# A nanobody interface with a DUF1499 protein

The target is a DUF1499 domain-containing protein from a Gemmatimonadota bacterium.

Target sequence: MTLWSALTKGAVTTAPSSDDPDLCGRTYTIPFGDVWDAVVRLTAGGLRGWKMIRWDDDTGLVEAEVHGRMLNLTSDISVSVTLDVNAQTRVDLAARKRGRWGDLGANRRRVRRFVRELDRQLNASEDQILRTGRMGSAA

Starting nanobody: QVQLQESGGGLVQAGGSLRLSCAASGNISVAKSMGWYRQAPGKEREFVAAIFSGDFTAYADSVKGRFTISRDNAKNTVYLQMNSLKPEDTAVYYCASDGPTYWGQGTQVTVSS

Structure prediction before any mutation:
Amino acid sequence: MTLWSALTKGAVTTAPSSDDPDLCGRTYTIPFGDVWDAVVRLTAGGLRGWKMIRWDDDTGLVEAEVHGRMLNLTSDISVSVTLDVNAQTRVDLAARKRGRWGDLGANRRRVRRFVRELDRQLNASEDQILRTGRMGSAA
Amino acid sequence: QVQLQESGGGLVQAGGSLRLSCAASGNISVAKSMGWYRQAPGKEREFVAAIFSGDFTAYADSVKGRFTISRDNAKNTVYLQMNSLKPEDTAVYYCASDGPTYWGQGTQVTVSS
Repeated sequence: MTLWSALTKGAVTTAPSSDDPDLCGRTYTIPFGDVWDAVVRLTAGGLRGWKMIRWDDDTGLVEAEVHGRMLNLTSDISVSVTLDVNAQTRVDLAARKRGRWGDLGANRRRVRRFVRELDRQLNASEDQILRTGRMGSAA
Repeated sequence: QVQLQESGGGLVQAGGSLRLSCAASGNISVAKSMGWYRQAPGKEREFVAAIFSGDFTAYADSVKGRFTISRDNAKNTVYLQMNSLKPEDTAVYYCASDGPTYWGQGTQVTVSS
């Protein structure tokens, strides 16, 4: 259960242990630098409605505001790029809608779209995307 | 203590060009990541361009194809070449470093129609 699941409205987070395939984030065999460069490209103008607020190369963190076209749904989204213990590149997102009302599933769709576009920008093959939620599955 | 100093702003007619410079102090290396932001009157500060390790660059959609970020590591200076300027590019332009995070004082760019 992620820290963000305690938020009752408009918040989603990813984790490698998530049971929701849209909220697993990504573990890549692609080098950190290439993944980081793709993440900053996407957040800095590669995705409609995304406005990069800051980045931090040392921690591998990007913070962005994401503006919806309909209903003026605005969220704060962070994207984290780290190396795991196996030196694989991990990408996680946290998104929180501003205000008290729910987001009508917008942040989950934004996370799914981000990951899909990241795979595309990296030209990631199936072999380069590790399936973290399947590591404990029965044979 | 001033760690980032922008220069090169001014008044220019639409369609014109300007080159902004940002000189960093010795404690800030432009070889890591550097960026440019801008703030127009009555608007929030917005991202313009960034250059990262390995000379990868990123641009806001509104400036893509018109602006080019570059750096000279020997001079510890980052540049923003702004071509085909439009009145909506009018803003104070800020240089930024993100580790530790510092902002310059800003340089005014005014584009007249």

None of these binders was made or assayed; all structures and outcomes are computed.

## CDR3 and the target strand

The first mutant, M34L/D98S (numbered sequentially along the chain), alters CDR1 and CDR3. The starting nanobody has no reliable pose, so the contacts of the old residues are unknown. The mutant scores far above it and becomes the working design. Binder L34 only grazes target W55, while S98 lies against target W55, D56 and D57 and hydrogen-bonds to the D57 backbone. Removing a negative charge beside two aspartates plausibly helps, although neither change is tested alone.

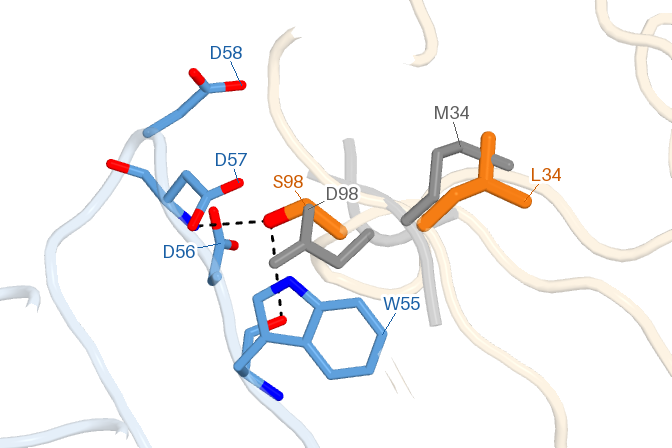
D98S and M34L near target W55 to D58, with old side chains gray, new ones orange and target residues blue. Dashes in these pictures mark polar contacts in a single prediction; only those that persist from model to model count as bonds in the text.

Y59M/S98L replaces that serine and a CDR2 tyrosine that brushes target A44. The predicted effect is strongly negative, and the mutant cannot be placed reliably. Leucine may be too bulky for the serine's site and cannot make its side-chain hydrogen bond, though Y59M may contribute.

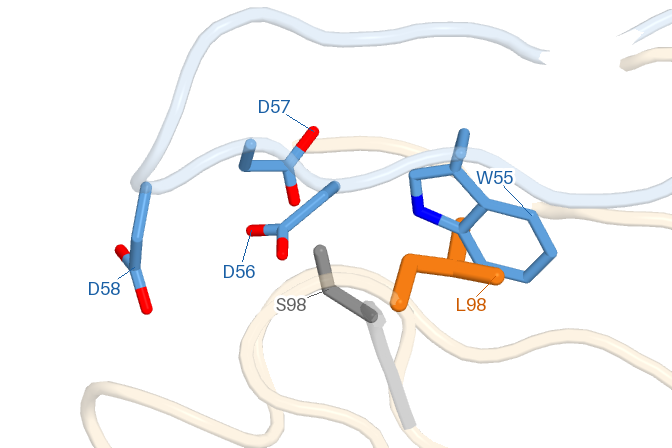
S98L overlaid on the working design's pose, beside target W55 to D58.

L34I/G99L/P100L alters the light CDR1 contact with target W55 and two CDR3 residues. The backbone of G99 hydrogen-bonds to target R54 and the W55 backbone, while P100 rests on R54. This mutant scores far below the working design. I34 still grazes target W55, but L99 trades the hydrogen bonds for contact with target D56, L100 has no steady partner, and S98 stops packing against target D57. Glycine may allow a backbone shape needed to pair with the strand.

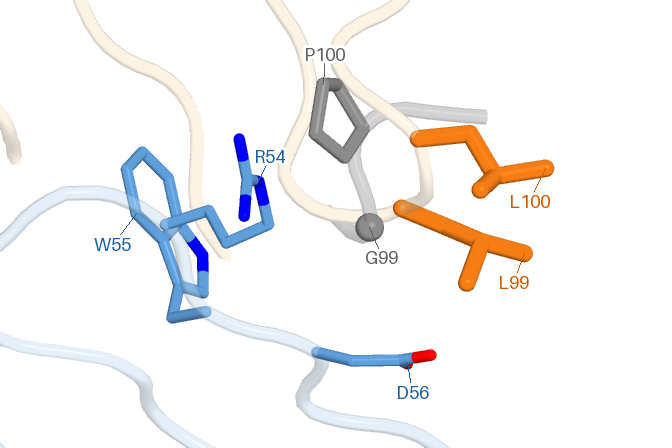
G99L and P100L beside target R54, W55 and D56.

## CDR2 and the target helix

G54S/P100L changes a CDR2 glycine with no steady contact, together with the proline on target R54. The predicted effect is neutral, and the working design stays. Binder S54 gains a hydrogen bond to target D37 and L100 keeps the contact with target R54, but G99 loses its bond to that arginine. Gain and loss may cancel.

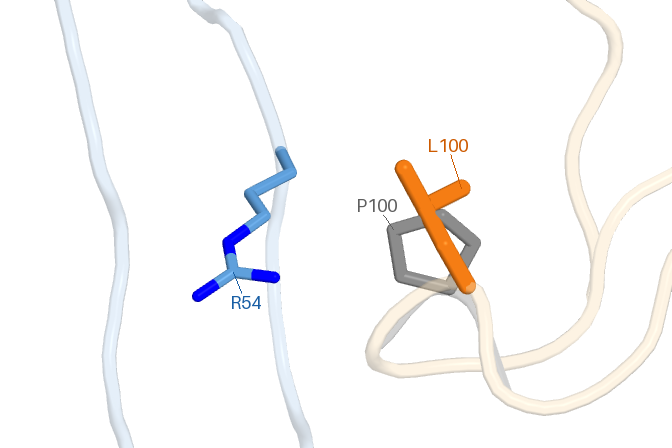
P100L beside target R54.

G54S/F56A/P100L repeats those changes and also trims binder F56, which lies on V40 and R41 of the target helix. It is computed to be favorable, and all three changes carry forward. S54 and L100 make the same contacts as in the preceding mutant, and A56 meets target D37. Framework residues F47 and D61 gain contacts with target A44 and G45, respectively, while binder F52 leaves target M52. Only F56A separates the two mutants, so it accounts for the gain in this background, perhaps by letting the framework settle against the end of the helix.

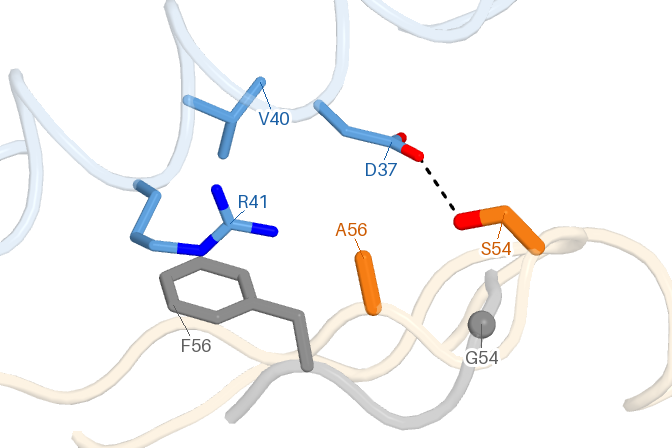
F56A and G54S with target D37, V40 and R41.

## Around target W55 and V40

L34I/S97A changes a CDR1 and a CDR3 residue, both at the edge of target W55. The result is computed to be highly unfavorable. I34 keeps its faint contact and A97 has no steady one, differences too small to explain the drop. Both mutants containing L34I fare poorly, but neither isolates it.

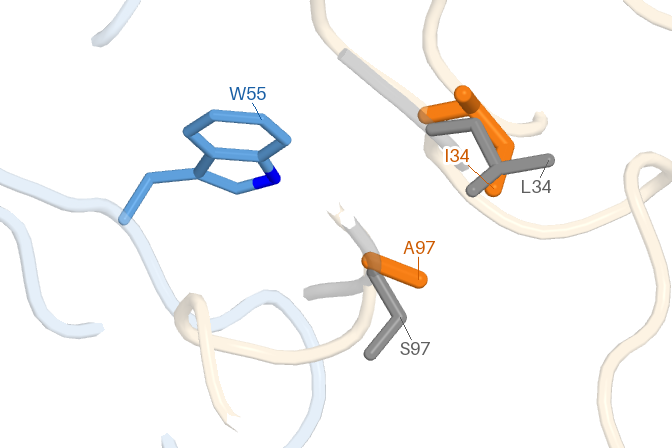
L34I and S97A around target W55.

A58I/A96L/S98W enlarges three binder residues. In CDR2, A58 sits on target V40; in CDR3, A96 skims target W55, and S98 contacts target W55 and D57. The mutant scores far below the working design and has no dependable pose. Crowding is a reasonable explanation, as is loss of the serine's bond to the target backbone.

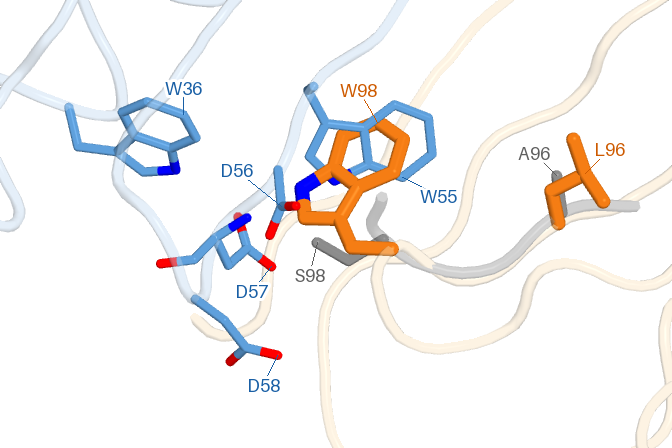
S98W and A96L overlaid on the working design's pose, near target W36 and W55 to D58.

A50Q/Y59T/S98W combines the same tryptophan with two CDR2 changes. Binder A50 lies against target W55, and Y59 lightly touches target A44 and G45. The predicted effect is again strongly negative, with no reliable placement. Glutamine and tryptophan may both take up room that target W55 needs.

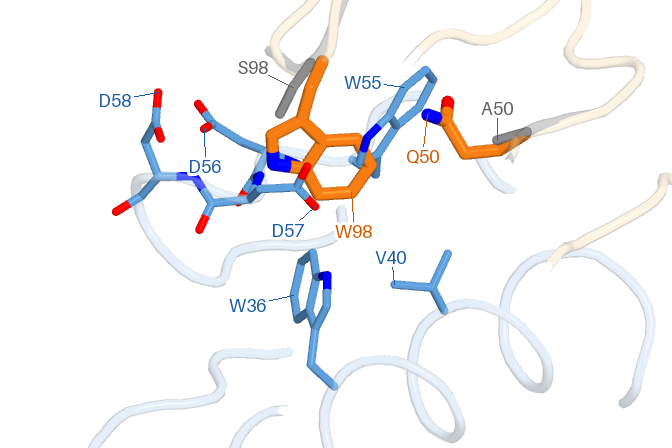
S98W and A50Q overlaid on the working design's pose, near target V40 and W55 to D58.

G35S/A58L adds a side chain to a CDR1 glycine that grazes target W55 and enlarges the alanine on target V40. The pair is computed to be very unfavorable. The pose becomes uncertain, so new contacts cannot be assigned, but either position may lack space for a larger residue.

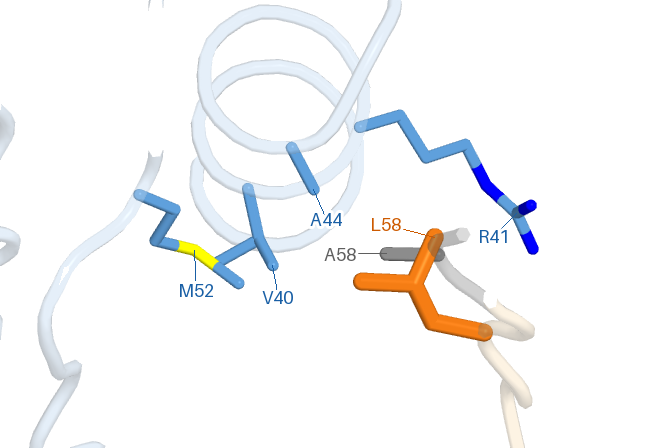
A58L among target V40, R41, A44 and M52.

In S97I/S98F, hydrophobic residues replace two CDR3 serines, the first just reaching target W55 and the second bonding to the target D57 backbone. This scores far below the working design, and no clear binding mode emerges. As with leucine and tryptophan at binder position 98, phenylalanine probably suits this acidic stretch less well than a small hydrogen-bond donor, though each is accompanied by other changes.

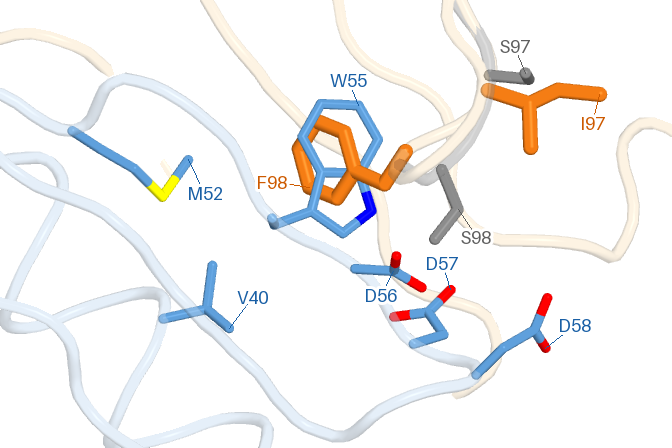
S98F and S97I overlaid on the working design's pose, near target M52 and W55 to D58.

G35Y/G99Y replaces two binder glycines: G35 borders target W55, and G99 bonds through its backbone to target R54 and W55. The predicted effect is large and negative, leaving no trustworthy pose. The rings may prevent the close approach that backbone pairing requires, consistent with the bonds lost in the mutant containing G99L.

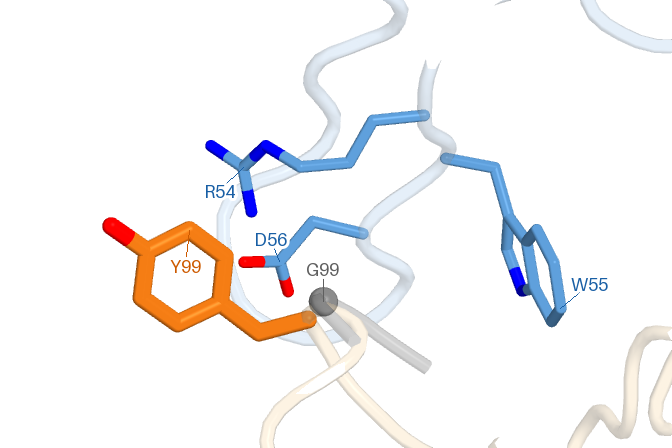
G99Y overlaid on the working design's pose, beside target R54, W55 and D56.

## Between the helix and the strand

L34M/F52L/A56F restores two starting residues and shortens binder F52, which spans target V40 and W55. Beforehand, L34 grazes target W55 and A56 touches target D37. The mutant scores above the working design and replaces it. M34 remains peripheral, L52 keeps both contacts and adds target D37, and F56 lies on target D37 and R41. S98 also gains a hydrogen bond to the target W55 backbone. Leucine may fit better between helix and strand, and the best residue at binder position 56 may depend on this neighbor, but the contributions are not separated.

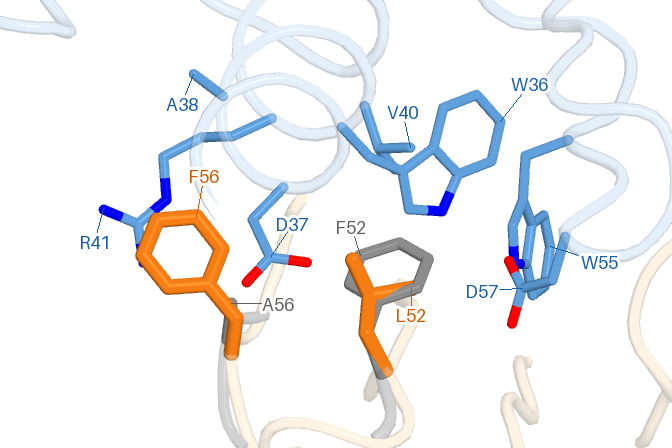
F52L and A56F with target D37, V40, R41 and W55.

S33T/S54T adds a methyl group to each of two binder serines. S33 in CDR1 rests on target W55 and hydrogen-bonds to W55 and D57, while S54 bonds to target D37. The changes are computed to be strongly unfavorable. Both threonines keep these partners, with T33 now bonding partly through its backbone, but the pose shifts. Binder F47 loses target M52 and W55, and A50 also loses W55. New contacts, including a salt bridge from binder K32 to target D58, apparently fail to compensate. Branching at either site may displace the binder from its hydrophobic contacts.

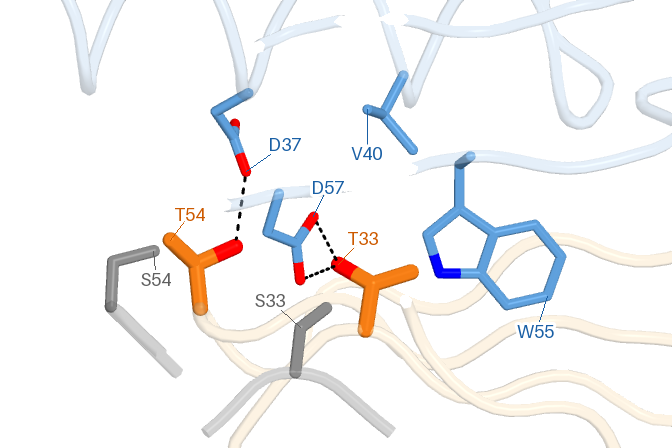
S33T and S54T with target D37, V40, W55 and D57.

A58Y/L100I changes the alanine now touching target V40 and R41 and the leucine on target R54. It scores far below the working design and cannot be positioned with confidence. Tyrosine, like isoleucine and leucine before it, may be too large at binder position 58, although an effect of L100I cannot be excluded.

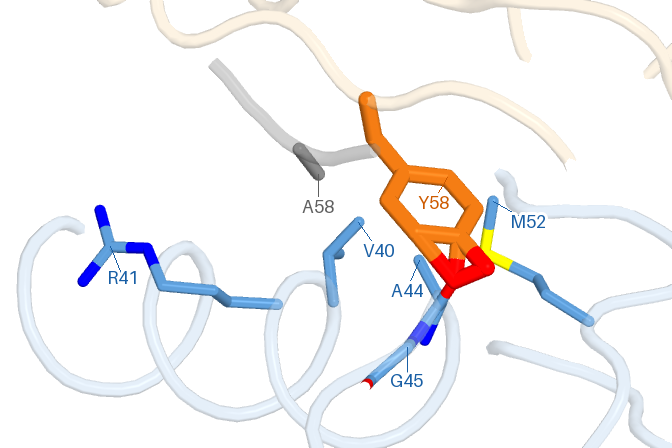
A58Y among target V40, R41, A44, G45 and M52.

L52Y/L100F puts aromatic rings in place of L52, which contacts target D37, V40 and W55, and L100, which contacts target R54. The predicted effect is sharply negative, and the pose is unresolved. Earlier designs accommodate phenylalanine at binder position 52, so a ring alone is an unlikely cause there. The added hydroxyl, or the bulk of F100, may be responsible.

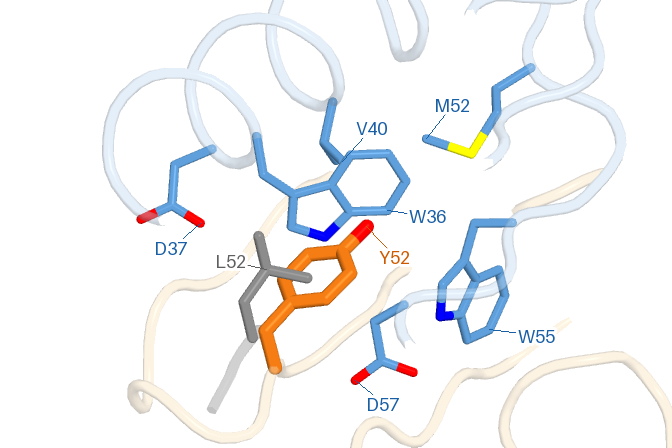
L52Y among target D37, V40, M52 and W55.

## The whole interface

The best design is the working design produced by L34M/F52L/A56F. Its net changes from the start are F52L/G54S/D98S/P100L. It scores far above the starting nanobody, and its interface is predicted with confidence.

Final nanobody: QVQLQESGGGLVQAGGSLRLSCAASGNISVAKSMGWYRQAPGKEREFVAAILSSDFTAYADSVKGRFTISRDNAKNTVYLQMNSLKPEDTAVYYCASSGLTYWGQGTQVTVSS

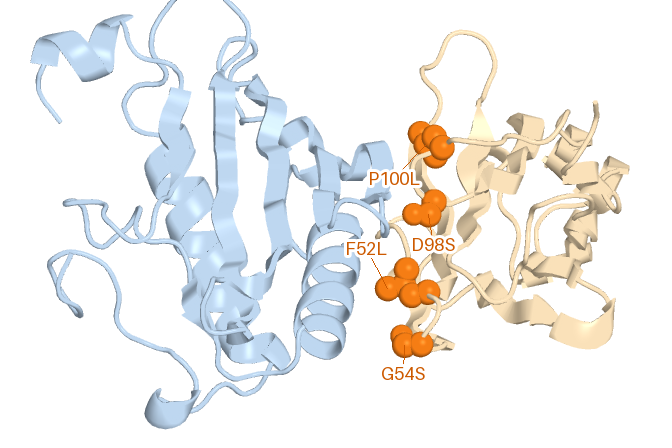
The final complex, with the target pale blue, the binder pale orange and side chains that differ from the start as orange spheres.

The predictions favor a binder that surrounds target W55, here with S33, Y37, F47, A50, L52 and S98. Along the strand, they favor a small, uncharged hydrogen-bond donor at binder position 98 and glycine at 99 for backbone pairing, with leucine or proline at 100 against target R54. Framework Y37 adds a bond to the target I53 backbone.

Toward the helix, the favored binder has a medium hydrophobic residue at 52, serine at 54 to bond with target D37, and alanine at 58 against target V40 and R41. Binder position 56 takes alanine or phenylalanine depending on context, while framework F47 and D61 cover target A44 to G46.

Because changes come in groups, the cautions are inferences. The predictions argue against a negative charge at binder position 98, larger residues at 35, 50, 58, 98 and 99, isoleucine at 34, and paired threonines at 33 and 54. They favor keeping the central side chains small enough for the binder to lie close against the target strand.